Substitutions in a minibinder against a Patescibacteria protein

The starting design was a 63-residue minibinder: QRRARIAFRPNEITREELKEKLKEFVENGASPKKAEAILEIWEEMKGKYDMGMVVDDSPYYPN

Its target was a pyridoxamine 5'-phosphate oxidase N-terminal domain-containing protein from a Patescibacteria bacterium: MNLSKQQQDTILRASSKALATYSDIHGLNVVPVSTINMVNHHVVLCNYFMNKTHENIVHDHHVALACWSDGCGIQMKGTAQYHESGDLFEHMREGVARIHPERTLRGIIVITVDHIFDISLPNGV

Predicted starting complex, target first:
Amino acid sequence: MNLSKQQQDTILRASSKALATYSDIHGLNVVPVSTINMVNHHVVLCNYFMNKTHENIVHDHHVALACWSDGCGIQMKGTAQYHESGDLFEHMREGVARIHPERTLRGIIVITVDHIFDISLPNGV
Amino acid sequence: QRRARIAFRPNEITREELKEKLKEFVENGASPKKAEAILEIWEEMKGKYDMGMVVDDSPYYPN
């Protein structure tokens, strides 16, 4: 689905981000996320240090991502594709090598968003 | 405390706007080398399909 300009702004402004995954192997798993890109209405995350999260995604593509700061927030639910090759992955690996030379980009998580929920504090302030 | 982070729309930001954001990023604790890398990547990728980019200088996730 297409992200609205306001939904994109909420993601960009968010200082806190958490990714939830599940599989029969590891159960529920929740990890913090720092690097996020938005490419052609897909949310793209970097796998630097993931283990259970990565394994969950390859066994069950359903994910949820929350992004929030200062009483504003968005929850996204969708499906994730994991890539270790291809044009987008190589582009991001080159950027990561320059920005975070101490890290190795193991793969990217490309999320197709199916549902979006506003999780901001109630309007009225 | 506040951590250094930068967020922008690569296809909508001007060079001068990005330089201002990168100056704040460094003032908030990011290394100048990281700021230089972000600018170089932006120069190479502008006009590409990226709609938003976030770099957060958080060293750890304690959980």

The binder's second strand paired with the target backbone at Ile36 and Met38. Its second helix lay against target His91, Gly95, Arg98 and Ile99, while its first strand met the target helix bearing Lys5, Asp9 and Leu12. All structures and binding effects here are model predictions, and experiments might disagree.

1. The first design combined p.Arg5Ile and p.Val55Met. Binder loop residue Arg5 had hydrogen-bonded to the backbone of target Leu12 and Ala14, and strand residue Val55 had touched target Ile99. The variant showed essentially unchanged predicted binding and was set aside. Ile5 met target Ser15 and Met55 stayed on Ile99; a new backbone bond from binder Asp56 to target Ser34 may have offset the lost bonds.

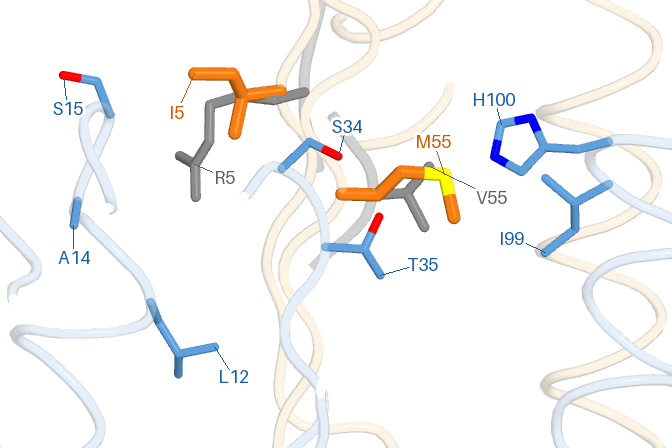
Substitutions p.Arg5Ile and p.Val55Met near target Leu12, Ser15 and Ile99, with old side chains gray, new ones orange and target residues blue. Dashes in these pictures mark polar contacts in a single prediction; the text counts only contacts that most of the models share.

2. Next came p.Ile41Val and p.Gly52Val. In the binder's second helix, Ile41 had rested on target Gly95, Arg98 and Ile99, while strand residue Gly52 had only paired backbones with target Met38. The pair was predicted to be favorable for binding and gave the best design so far. Val41 kept the same partners, and Val52 added packing against target Leu12 and Met38. Valine suits strands and could cover this nonpolar patch, although neither substitution was tested alone.

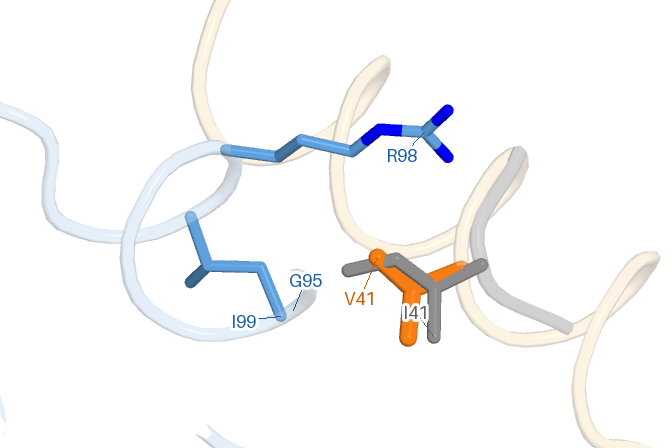
Substitution p.Ile41Val beside target Gly95, Arg98 and Ile99.

3. The substitutions p.Tyr49Ser and p.Tyr61Met replaced loop tyrosines, the first lying on target Val39 and Leu88, the second on target Pro32. Afterward, the binder was expected to bind more loosely than the best design so far. Met61 moved to target Phe49 and Ser49 had no stable partner, suggesting that serine was too small to replace the ring.

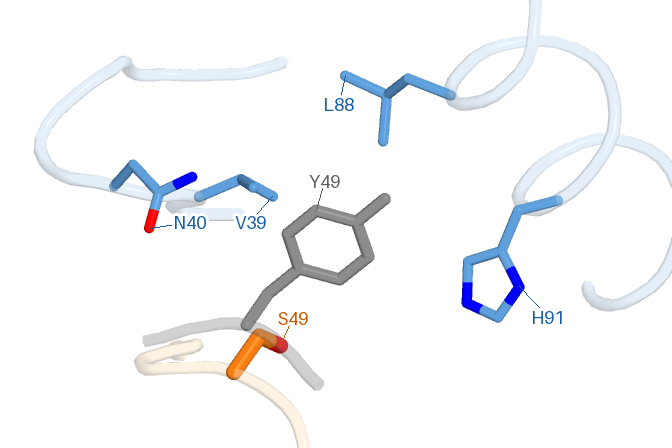
Substitution p.Tyr49Ser with target Val39, Leu88 and His91.

4. This design carried p.Glu12Asp and p.Lys34Leu. Binder Glu12 had formed a salt bridge with target Lys5, and helical Lys34 had touched target Ile99 and His100. The variant showed reduced binding in the model. Both new residues kept those contacts, so the cause may lie nearby, where binder Ala37 left target Arg98 and binder Ile38 left Ile99.

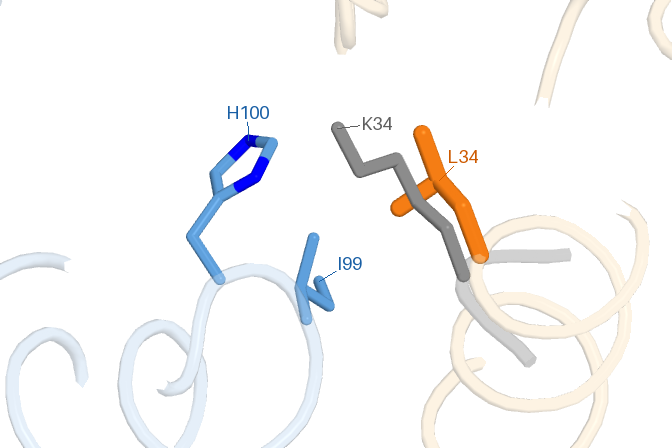
Substitution p.Lys34Leu beside target Ile99 and His100.

5. The pair p.Ala7Met and p.Tyr49Ile altered a first-strand contact with target Leu12 and the loop contact with target Val39 and Leu88. It was computed to be unfavorable for binding. Met7 additionally reached target Arg13, but Ile49 touched only target His91, and binder Arg9 let go of target Lys5. Losing the tyrosine's packing was again a plausible cost.

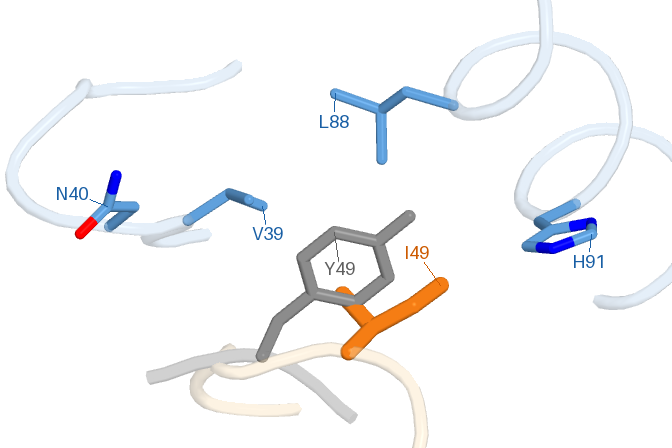
Substitution p.Tyr49Ile with target Val39, Leu88 and His91.

6. With p.Glu12Ile and p.Pro62Leu, the design changed the salt bridge partner of target Lys5 and a tail proline that grazed target Phe49. The binder was then predicted to bind as before, and neither was kept. Ile12 made no lasting contact, while Leu62 settled against Phe49. Either the bridge mattered little or the new packing compensated.

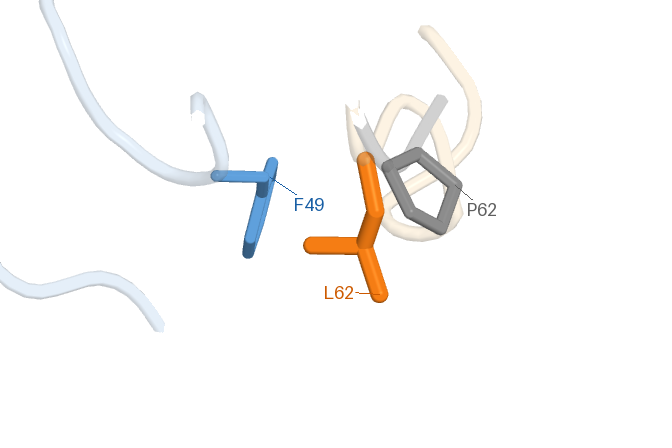
Substitution p.Pro62Leu beside target Phe49.

7. Next were p.Glu44Arg and p.Tyr60Glu. Helical Glu44 had paired with target Arg98, and loop residue Tyr60 had brushed target Phe49. The variant showed about the same predicted binding and was dropped. Arg44 put a positive charge beside Arg98, whereas Glu60 gained a salt bridge to target Arg103, a hydrogen bond to Ser34 and packing on Tyr48 and Phe49. These effects may have canceled.

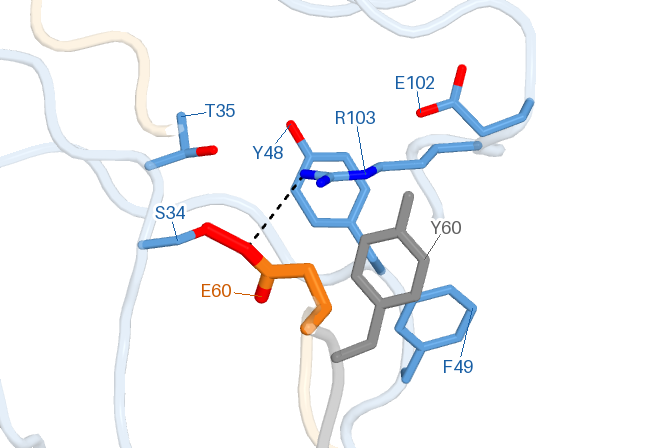
Substitution p.Tyr60Glu among target Ser34, Tyr48, Phe49 and Arg103.

8. This design introduced p.Lys34Ala and p.Met53Gln. Lys34 had lain against target Ile99 and His100, and strand residue Met53 had skimmed target Leu12, Ile36, Asn37 and Ile99. The pair was modelled as neutral for binding and was not retained. Gln53 hydrogen-bonded to target Lys17 and the backbone of Ile11 and Leu12, perhaps balancing the packing lost at binder positions 34 and 41.

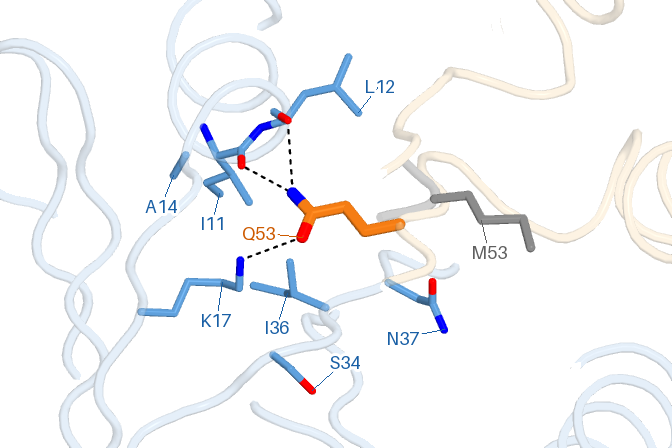
Substitution p.Met53Gln among target Ile11, Leu12, Lys17 and Ile36.

9. Alone, p.Tyr60Phe removed the hydroxyl from the ring that lightly touched target Phe49. The binder was expected to bind as before, so tyrosine stayed. Phe60 rested on target Pro32 and binder Tyr61 reached Phe49, suggesting that the hydroxyl contributed little.

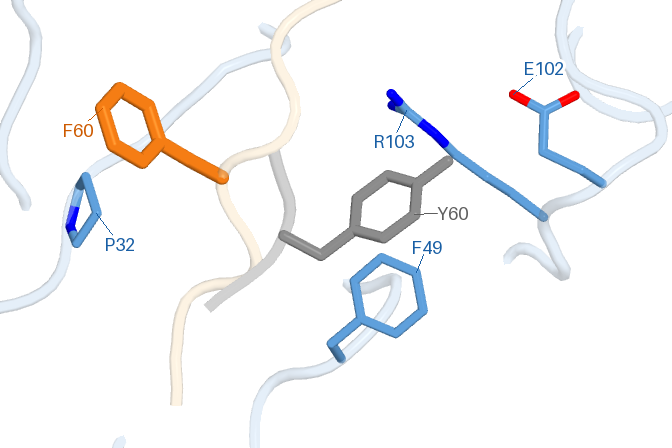
Substitution p.Tyr60Phe near target Pro32 and Phe49.

10. Both binder strands changed with p.Arg9Lys and p.Val52Lys. Arg9 had engaged target Lys5, Gln8, Asp9 and Leu12, and Val52 had covered target Leu12 and Met38. The variant showed reduced computed binding. Lys9 retained the Asp9 salt bridge but lost arginine's hydrogen bonds to Lys5 and Gln8, and binder Lys52 lost Leu12. Either loss, or placing charge by a nonpolar patch, could have been responsible.

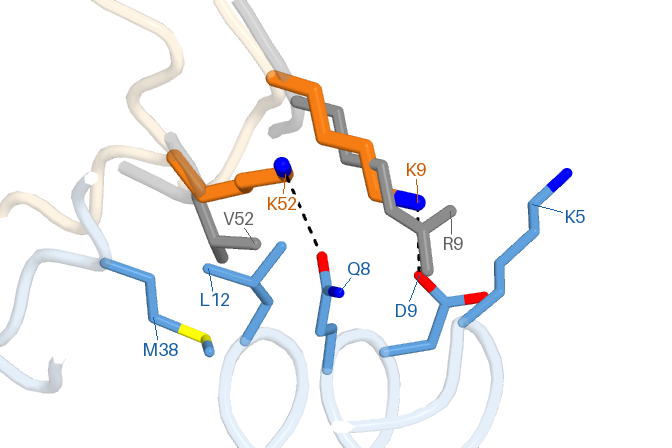
Substitutions p.Arg9Lys and p.Val52Lys with target Lys5, Gln8, Asp9, Leu12 and Met38.

11. The substitution p.Tyr60Gln revisited the glancing contact with target Phe49. It was predicted to be neutral for binding and was left out. Gln60 hydrogen-bonded to target Ser34 and lay against Phe49 and Arg103. Such polar loop contacts may merely have replaced contacts with water.

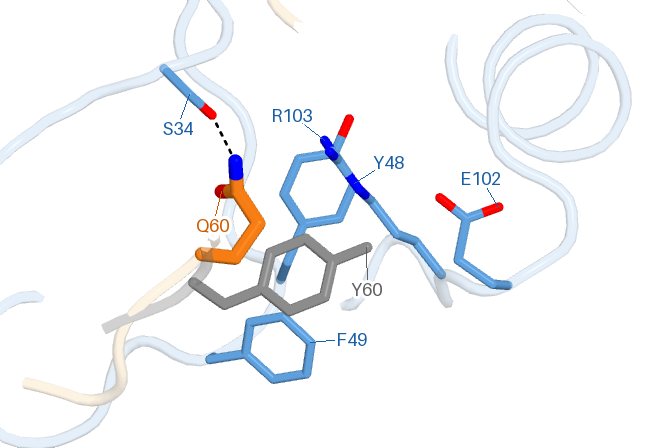
Substitution p.Tyr60Gln near target Ser34, Phe49 and Arg103.

12. In the second helix, p.Ile38Asp replaced a residue that had leaned on target Ile99. After this substitution, the binder was expected to bind far more loosely. The model could not place it reliably, leaving its contacts unknown. Burying a carboxylate against isoleucine would probably be costly, and aspartate might also have weakened the helix.

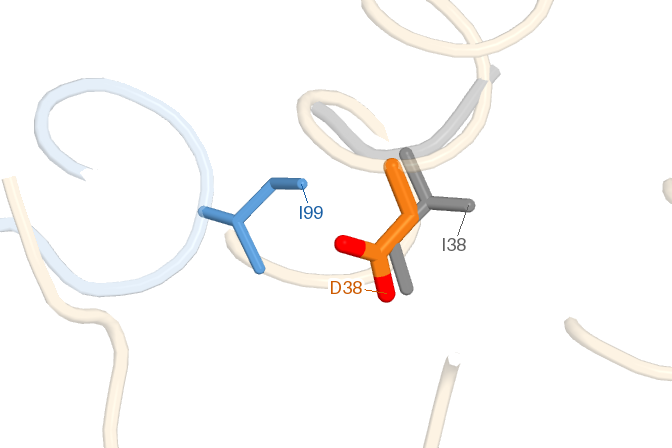
Substitution p.Ile38Asp laid onto the earlier design's pose, beside target Ile99.

13. The substitution p.Pro10Val changed a loop residue with no persistent target contact. The variant showed improved predicted binding and became the best design so far. Val10 also lacked a partner, but binder Tyr49, Asp50 and Val54 gained interactions with target Leu88, Asn40 and Thr35, respectively, while the first strand lost some. The effect looked indirect; perhaps removing proline let the backbone settle differently.

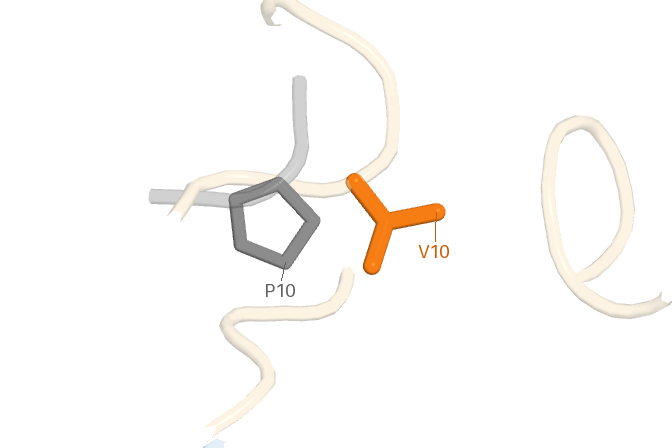
Substitution p.Pro10Val, with no target residue close enough to draw.

14. Next, p.Lys48Ser shortened a loop residue that had only just reached target His91. It was unfavorable for modelled binding. Ser48 made no stable contact, binder Val54 lost target Thr35, and binder Asn63 lost target Val31 and Asn51. So faint an original contact hardly explained the result, and lysine may instead have helped position the loop.

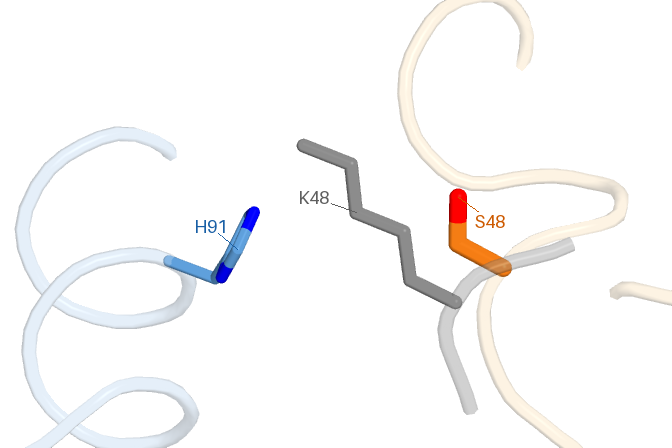
Substitution p.Lys48Ser near target His91.

15. The second helix received p.Ala37Lys and p.Glu40Arg. Ala37 had sat against target Arg98 and Ile99, and Glu40 had grazed Arg98. Afterward, the binder was predicted to bind far more loosely. Lys37 still touched Ile99 and bonded to the Arg98 backbone, while Arg40 remained peripheral. The contacts explained little, but added positive charge near Arg98 was a plausible cause.

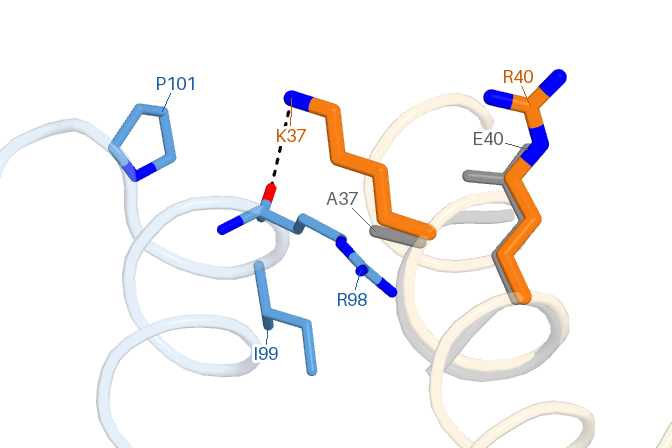
Substitutions p.Ala37Lys and p.Glu40Arg by target Arg98, Ile99 and Pro101.

16. This design joined p.Arg2Tyr with p.Lys48Asn. Binder Arg2 had no regular partner, and Lys48 had brushed target His91. The variant showed reduced predicted binding. Neither new residue held onto the target, and binder Tyr49 lost its hydrogen bond to the target Leu88 backbone. That fit an indirect role for Lys48, though Tyr2 could have contributed.

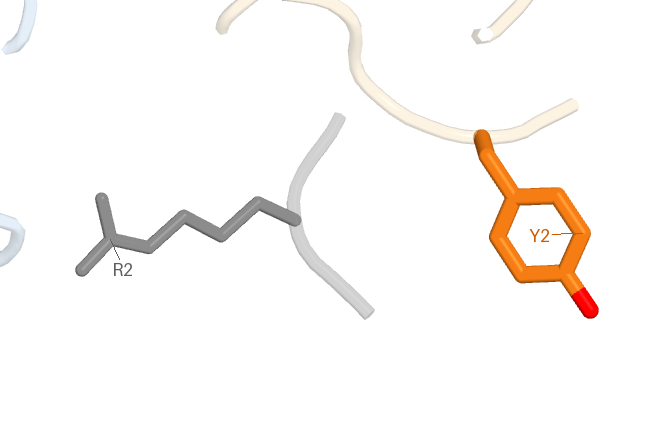
Substitution p.Arg2Tyr, with the old binder laid onto the new pose and no target residue nearby.

17. Two arginines changed in p.Arg5Asp and p.Arg9Met. Arg5 had bonded to the target Leu12 backbone, and Arg9 had contacted target Lys5, Gln8 and Asp9. The pair was computed to be unfavorable for binding. Asp5 disengaged and Met9 touched only Leu12, so the lost hydrogen bonds and salt bridge probably outweighed the new packing.

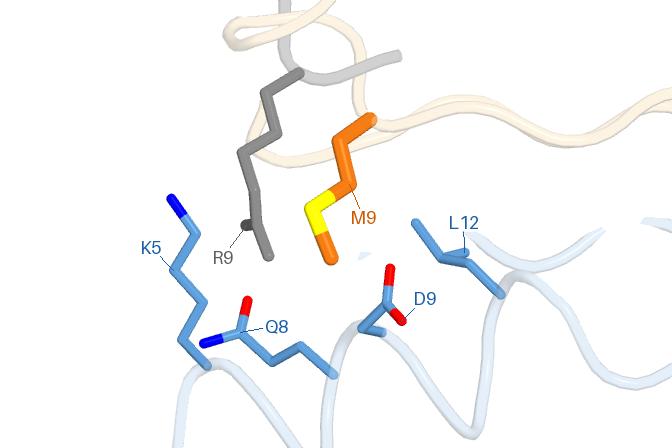
Substitution p.Arg9Met with target Lys5, Gln8, Asp9 and Leu12.

18. The substitutions p.Arg2Pro and p.Ala7Glu changed a loop residue and a first-strand residue, neither then in steady contact with the target. Afterward, the binder was expected to bind tighter, and both were kept. Pro2 stayed out of contact, while Glu7 formed a salt bridge with target Arg13. That attraction may have outweighed Glu7's closeness to target Asp9, though a contribution from proline could not be excluded.

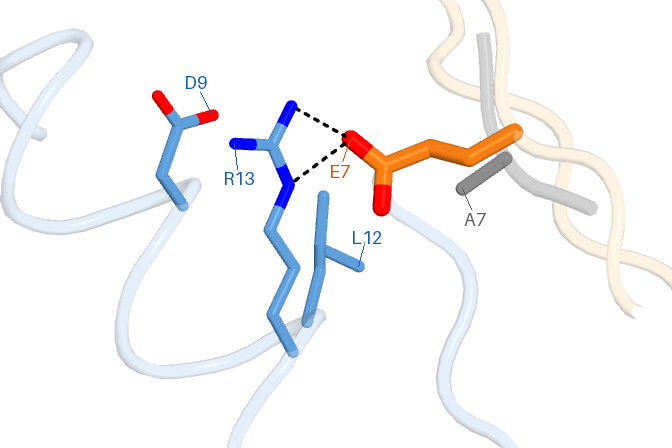
Substitution p.Ala7Glu beside target Asp9, Leu12 and Arg13.

The best design overall carried p.Arg2Pro, p.Ala7Glu, p.Pro10Val, p.Ile41Val and p.Gly52Val. It had a confidently modelled interface and was predicted to bind far better than the start: QPRARIEFRVNEITREELKEKLKEFVENGASPKKAEAILEVWEEMKGKYDMVMVVDDSPYYPN

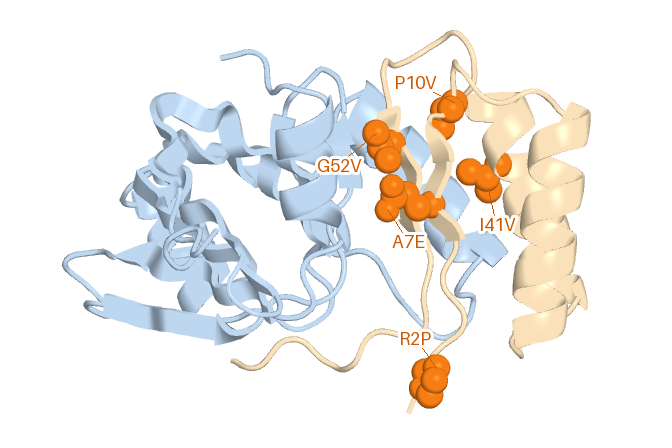
The final complex, with the target pale blue, the binder pale orange and side chains that differ from the start as orange spheres.

The predictions favored a binder strand paired with the target around Met38, with nonpolar Val52 covering target Leu12 and Met38. They also favored small or nonpolar side chains at binder positions 37, 38 and 41 against target Ile99, and tyrosine at 49 against target Val39, Leu88 and His91. Along the target's N-terminal helix, the preferred binder residues were hydrogen-bonding arginines at 5 and 9 and a glutamate at 7 facing target Arg13. Most of these preferences came from paired substitutions, but Ile38, Val10 and Lys48 each had support from a single change, the last two apparently acting indirectly. Binder position 60 tolerated varied side chains. The predictions argued against aspartate at 38 and, less directly, against added positive charge at 37 and 40, lysine at 52 and loss of the ring at 49.